# Side-chain replacements in a nanobody against a DUF1858 protein

The target was a bacterial DUF1858 domain-containing protein.

Target sequence: MTSSGTVVHLQSKAMDRTGITREQLETMRIKDLLDAFPETAAVLYNHFGASCFGCPAVQKERLETGVLVHQADADHFYRDVMEEIQSVRTEKLD

Starting nanobody, numbered sequentially along the chain: DVQLQASGGGSVQAGGSLRLSCVASQNLLSFLGMGWYRQVPGSQRERVALIFLENINYAGSVEGRFTISRDNAKNSIYLQMNNLKPEDSAVYYCRAYKNRPYWGQGTQVTVSS

Predicted complex (target, then binder):
Amino acid sequence: MTSSGTVVHLQSKAMDRTGITREQLETMRIKDLLDAFPETAAVLYNHFGASCFGCPAVQKERLETGVLVHQADADHFYRDVMEEIQSVRTEKLD
Amino acid sequence: DVQLQASGGGSVQAGGSLRLSCVASQNLLSFLGMGWYRQVPGSQRERVALIFLENINYAGSVEGRFTISRDNAKNSIYLQMNNLKPEDSAVYYCRAYKNRPYWGQGTQVTVSS
């Protein structure tokens, strides 16, 4: 028996120099993600389809809800979102 | 396999204009997002203009002065830059997204006072 019965996925907090973890992304609304990182619109289109852009109510939903509703692969979806954010935020001088 | 070739940079006096071009190795309709970014040494790249579907997003600092456009027949996107200011000096990169982002080589824009 585990002492507390609590399982914490510690890897997800590590992270990113972007300051955004998968757990933070899971609870963000689609609208808030797109406002902060417009580049992620293409990732949402690839995983959720065009329907997430045509309905304002859908854009108020959390990313984790979008993953379930559209039957997306969560691991690949969050990887792609985080990679897209990183590609525009961590590129530095050469 | 996606290649982007940016060109059209150069030196210009403040108040001048330049037009950047970016030619893609694939049909532009195969991309979900296309845009221009710029970078000054020591800073992160910043978004200048982004097309996603029919929507265009501009950075506030360039809105009204810069216009992004595309020509599907030439597989090209453009950035028309008017009323240039010294703070617009940077290396400009085109970027396209398909299933991942692709970057072009930079083209230098230098605006003198």

All structures were predicted, and all binding outcomes were computed from their interfaces rather than measured.

(1) The first design made the replacements Phe52Ile and Tyr97Gly in the starting nanobody, the initial template. Phe52, in CDR2, had packed against target Ala41, Ala42, Tyr45 and Phe53, and Tyr97, in CDR3, against target Ala42, Val43 and Glu84. With both in place, predicted binding was far weaker than for the template. No reliable bound arrangement emerged. Removing two aromatic rings probably left much of this helical surface uncovered.

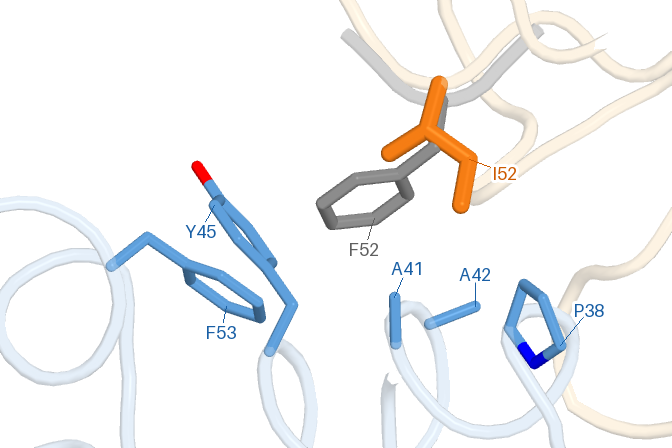
Phe52Ile laid onto the template's pose near target Ala41, Ala42, Tyr45 and Phe53, with the old side chain gray, the new one orange and target residues blue. Each close-up shows one of several predicted models, with close polar atoms joined by dashes; the text goes by what most predictions agree on, which may be fewer bonds.

(2) Leu32Val shortened a CDR1 residue that had rested on target Ala42 and Tyr45, while Tyr97Lys replaced the ring lying on target Ala42, Val43 and Glu84. When evaluated, the pair hurt predicted binding. The model could not place the binder with confidence. Valine has less reach than leucine and lysine lacks a flat face, so either may have loosened the packing around target Ala42.

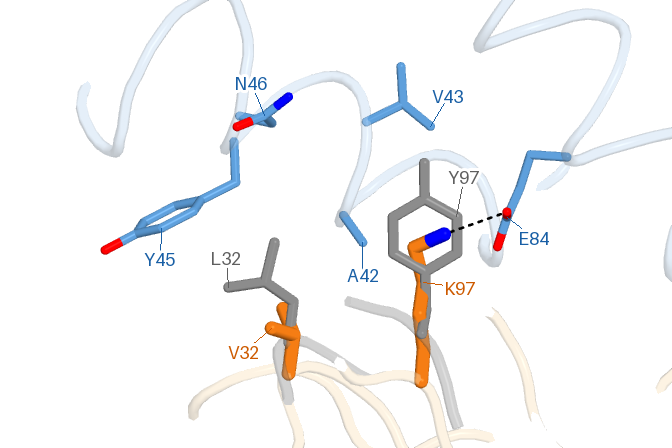
Tyr97Lys and Leu32Val beside target Ala42, Val43, Tyr45, Asn46 and Glu84.

(3) Leu32Phe and Phe52Tyr altered two residues that had shared target Ala42 and Tyr45, with Phe52 also reaching target Ala41 and Phe53. The prediction was that, should they be adopted, the target would be held more tightly. Phe32 kept the leucine's contacts and added target Asn46, while Tyr52 retained only target Ala41 and Phe53. Binder Leu53 gained target Ala50 and Phe53, and binder Asn57 reached target Pro38. Broader packing apparently outweighed the loss of hydrogen bonds from binder Tyr37 to target Glu39 and from the binder Lys98 backbone to target Asn46. This design became the template.

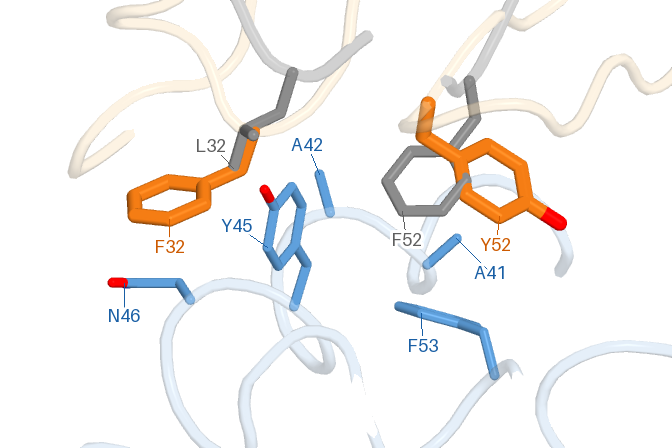
Phe52Tyr and Leu32Phe beside target Ala41, Ala42, Tyr45, Asn46 and Phe53.

(4) Leu50Asn and Tyr97Gln introduced two amides. Leu50, in CDR2, had lain against target Pro38 and Glu39, and Tyr97 against target Ala42, Val43 and Glu84. The binder bearing both was predicted to underperform the template by a wide margin. Its position on the target was uncertain, but amides are plausibly poor partners for the nonpolar surfaces of proline, alanine and valine.

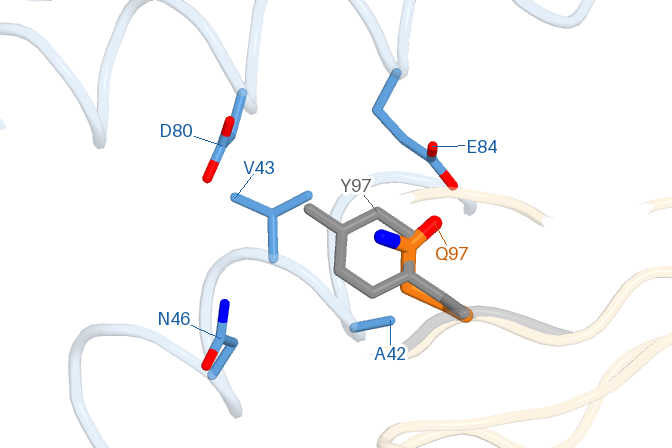
Tyr97Gln laid onto the template's pose, with target Ala42, Val43, Asn46, Asp80 and Glu84.

(5) Tyr52Met and Asn55Val both fell in CDR2, where Tyr52 had contacted target Ala41 and Phe53 and Asn55 had only grazed the latter. According to the prediction, this variant bound far worse than the template. No dependable complex was obtained. Flexible methionine may have been unable to reproduce the packing of one ring against another, although the valine could also have contributed.

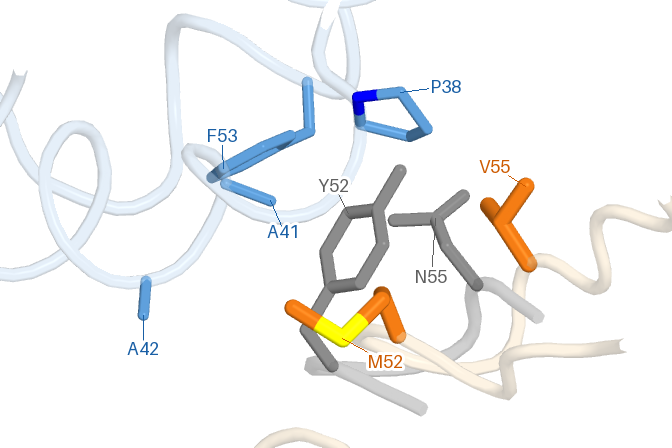
Tyr52Met and Asn55Val near target Pro38, Ala41, Ala42 and Phe53.

(6) Phe32Met replaced the ring touching target Ala42, Tyr45 and Asn46, and Tyr97His the one touching target Ala42, Val43 and Glu84. With these in place, modelled binding was much weaker than for the template. Met32 no longer reached target Asn46, and His97 hydrogen-bonded to target Glu84 but lost target Val43. Other packing contacts came and went. The new hydrogen bond seemed insufficient to compensate for reduced aromatic coverage.

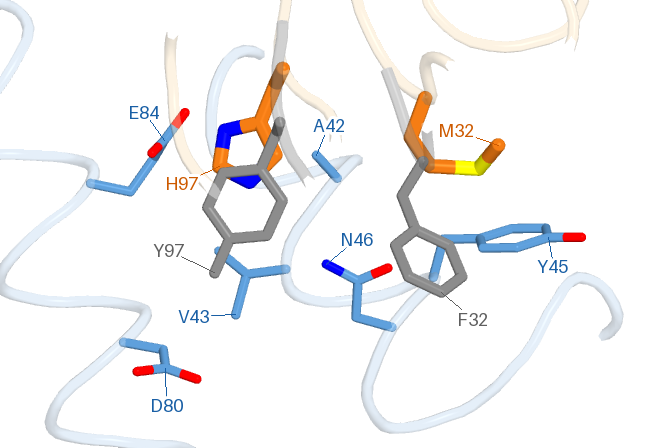
Tyr97His and Phe32Met with target Ala42, Val43, Tyr45, Asn46 and Glu84.

(7) Leu50Gln and Leu53Phe changed two CDR2 leucines, the first of which had covered target Pro38 and Glu39, and the second target Tyr45, Ala50 and Phe53. Binding was computed for the pair, which hurt it severely. The binder found no well-defined placement. Added polarity at position 50 and added bulk at position 53 were both possible causes.

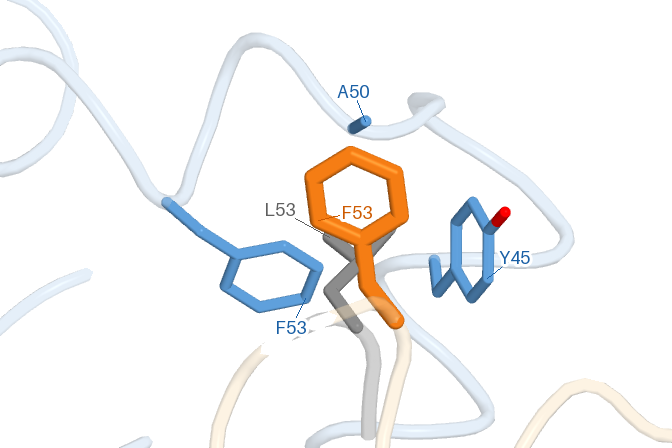
Binder Leu53Phe beside target Tyr45, Ala50 and Phe53.

(8) Leu53Met was combined with Tyr97Asn. The leucine had met target Tyr45, Ala50 and Phe53, and the tyrosine target Ala42, Val43 and Glu84. Were these adopted, the target was expected to be held more weakly. Met53 kept only target Phe53, while Asn97 touched target Ala42 and hydrogen-bonded to Glu84 without reaching Val43. Binder Phe32 exchanged target Asn46 for Ala41 and Phe53. Thinner nonpolar packing at both replaced positions was the likely cost.

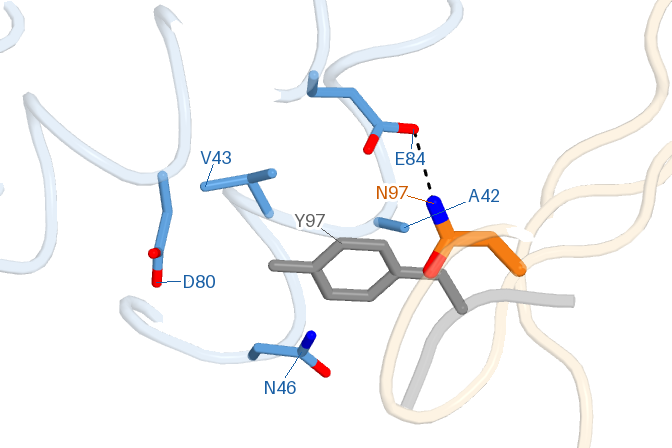
Tyr97Asn among target Ala42, Val43, Asn46, Asp80 and Glu84.

(9) Phe32Gln and Tyr97Lys put flexible polar chains where two rings had together covered target Ala42, Val43, Tyr45, Asn46 and Glu84. The binder bearing them fell far short of the template in predicted binding. Gln32 hydrogen-bonded to target Asn46 and Lys97 formed a salt bridge with target Glu84, but they gave up target Tyr45 and Val43, respectively. Polar pairings must compete with water, and these probably returned less than the rings had provided.

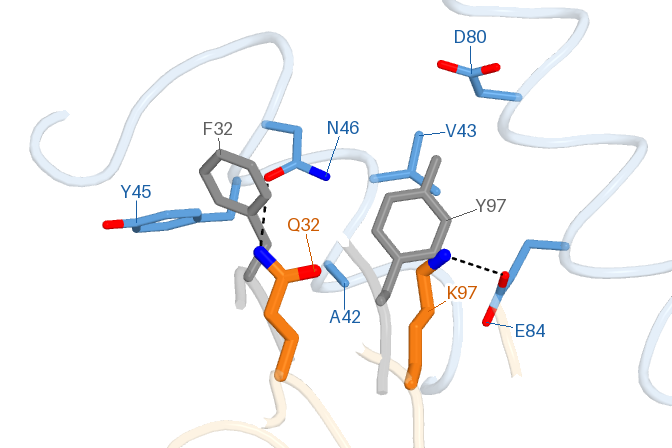
Tyr97Lys and Phe32Gln with target Ala42, Val43, Tyr45, Asn46 and Glu84.

(10) Asn55Asp was paired with Arg95Phe. Asn55 had brushed target Phe53, whereas Arg95, in CDR3, had made a salt bridge with target Glu84 and a hydrogen bond to target Ser87. According to the prediction, the variant bound much worse than the template. The modelled complex was too uncertain to interpret. Phenylalanine can make neither of the arginine's polar interactions, which may have left target Glu84 without a polar partner.

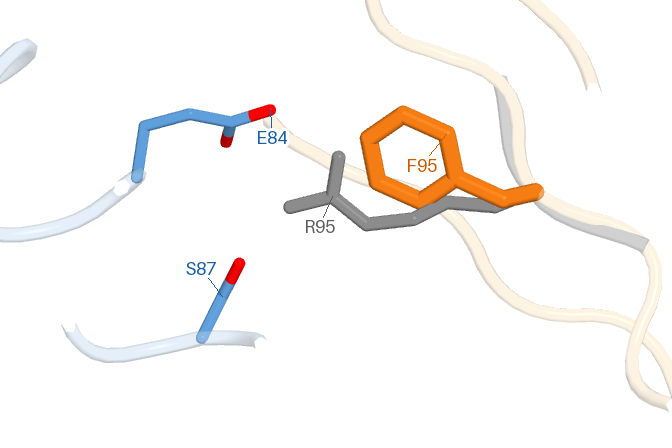
Arg95Phe laid onto the template's pose beside target Glu84 and Ser87.

(11) Leu53Met was next joined by Asn57Asp, also in CDR2. Leu53 had packed against target Tyr45, Ala50 and Phe53, and Asn57 against target Pro38. With both replacements in place, computed binding was far weaker than for the template. No trustworthy contacts were available to explain this. Methionine may have packed less well, as in design 8, and aspartate may have been unfavorable near the acidic target Glu39.

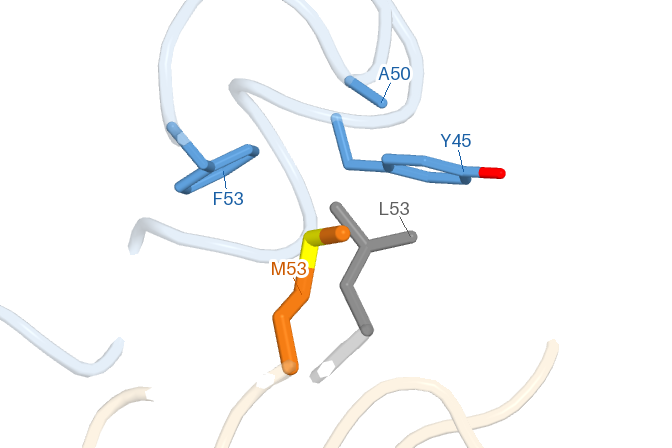
Binder Leu53Met near target Tyr45, Ala50 and Phe53.

(12) Phe32Trp enlarged the ring on target Ala42, Tyr45 and Asn46, and Arg95Ser shortened the residue bonded to target Glu84 and Ser87. On evaluation, the combination greatly hurt predicted binding. The binder's orientation remained unresolved. Tryptophan may have been too large for its site, or serine too short to reach the glutamate.

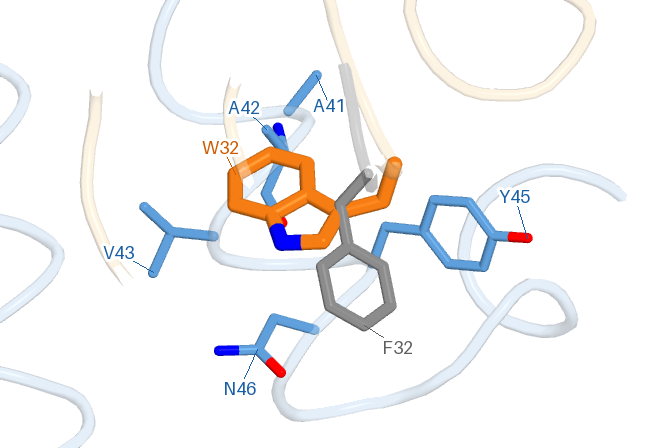
Phe32Trp laid onto the template's pose, with target Ala41, Ala42, Val43, Tyr45 and Asn46.

(13) Asn55Glu changed the residue at the edge of target Phe53, and Tyr97Met the one against target Ala42, Val43 and Glu84. Should both be adopted, the model indicated, the target would be held far more weakly. No convincing complex formed in the prediction. Hydrophobicity alone may not have sufficed at position 97, although the new charge at position 55 confounded that reading.

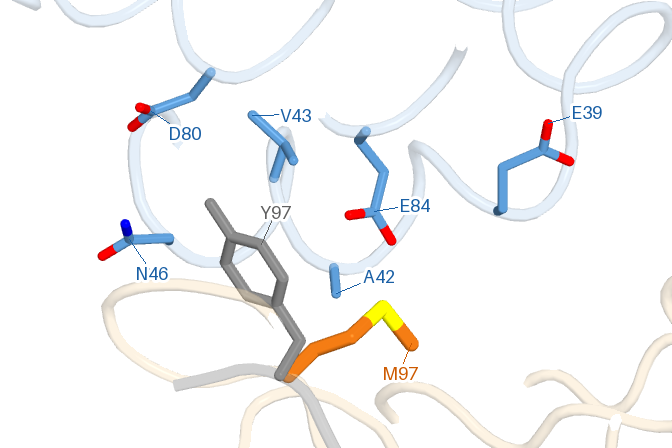
Tyr97Met laid onto the template's pose, with target residues including Ala42, Val43 and Glu84.

(14) Gly33Leu added a side chain in CDR1 where glycine had scarcely met target Ala42, and Leu50Val trimmed the residue on target Pro38 and Glu39. The binder bearing them underperformed the template in predicted binding. Leu33 packed against target Glu39, while Val50 kept only target Pro38. Binder Phe32 traded target Asn46 for Ala41 and Phe53, and binder Leu53 lost target Tyr45 and Ala50, suggesting that the redistributed bulk disturbed neighboring packing.

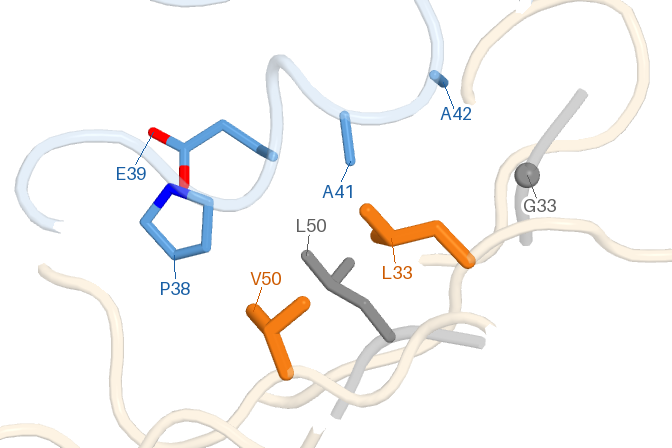
Leu50Val and Gly33Leu beside target Pro38, Glu39, Ala41 and Ala42.

(15) Leu50Val was then combined with Asn57Gln. Both original residues had touched target Pro38, and the leucine also target Glu39. According to the prediction, this variant bound far worse than the template. It could not be positioned reliably. The shorter reach of valine, seen in design 14, may have mattered again, but the glutamine's share was unknown.

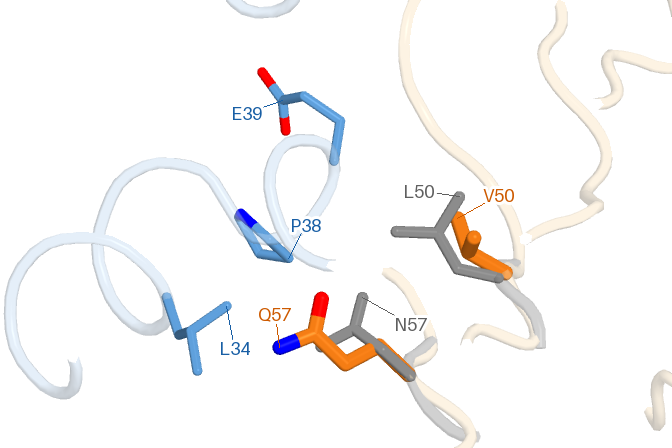
Asn57Gln and Leu50Val laid onto the template's pose near target Leu34, Pro38 and Glu39.

(16) Asn55Ala removed the amide that had skimmed target Phe53, and Arg95His replaced the partner of target Glu84 and Ser87. With these in place, predicted binding was far stronger than for the template. Ala55 made no consistent contact, and His95 hydrogen-bonded to target Glu84. Binder Pro101 now packed against target Glu83 and Ser87, and binder Gln44 gained a hydrogen bond to the backbone of target Arg89, while binder Asn57 left target Pro38. The compact histidine may have let the target helix settle closer while still satisfying the glutamate, though neither replacement was tested alone. Both were kept.

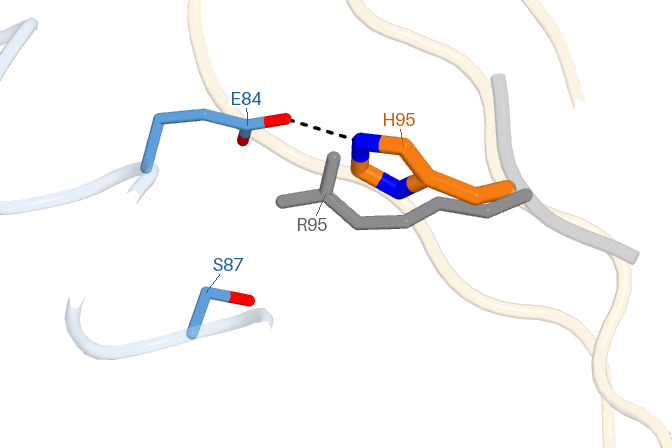
Arg95His beside target Glu84 and Ser87.

Design 16 was the best overall. It carried Leu32Phe, Phe52Tyr, Asn55Ala and Arg95His, had a confidently modelled interface, and was predicted to bind far better than the starting nanobody.

Final sequence: DVQLQASGGGSVQAGGSLRLSCVASQNLLSFFGMGWYRQVPGSQRERVALIYLEAINYAGSVEGRFTISRDNAKNSIYLQMNNLKPEDSAVYYCHAYKNRPYWGQGTQVTVSS

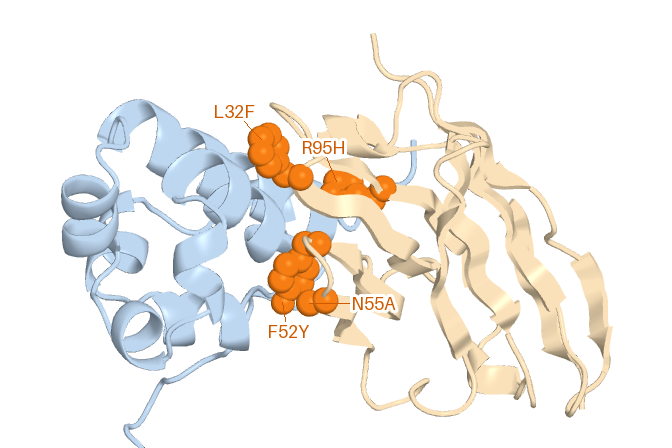
The whole final complex, with the target pale blue, the binder pale orange and the side chains that differ from the start as orange spheres.

Because replacements always came in pairs, the preferences of single positions remained inferences. The predictions favored aromatic coverage of the target surface from Ala41 to Phe53: binder Phe32 on target Ala42, Tyr45 and Asn46, binder Tyr52 on target Ala41 and Phe53, and binder Tyr97 spanning target Ala42, Val43 and Glu84. Around these rings they favored leucine at binder positions 50 and 53, a compact hydrogen-bonding histidine at 95 facing target Glu84, and a small, neutral alanine at 55. The unchanged framework completed the interface, with binder Arg47 on target Pro38 and binder Tyr37, Gln39, Gln44, Arg45, Tyr93 and Trp103 along the target stretch from Ser87 to Leu93.

The predictions disfavored every design that replaced binder Tyr97, even when a hydrogen bond or salt bridge was gained. They also disfavored designs with a nonaromatic residue at binder position 52, valine, methionine, glutamine or tryptophan at 32, leucine at 33, valine or an acid at 55, phenylalanine or serine at 95, or any of the replacements tried at 50, 53 and 57. Above all, they favored keeping well-fitted rings and leucines against the target's helices over trading that packing for polar bonds.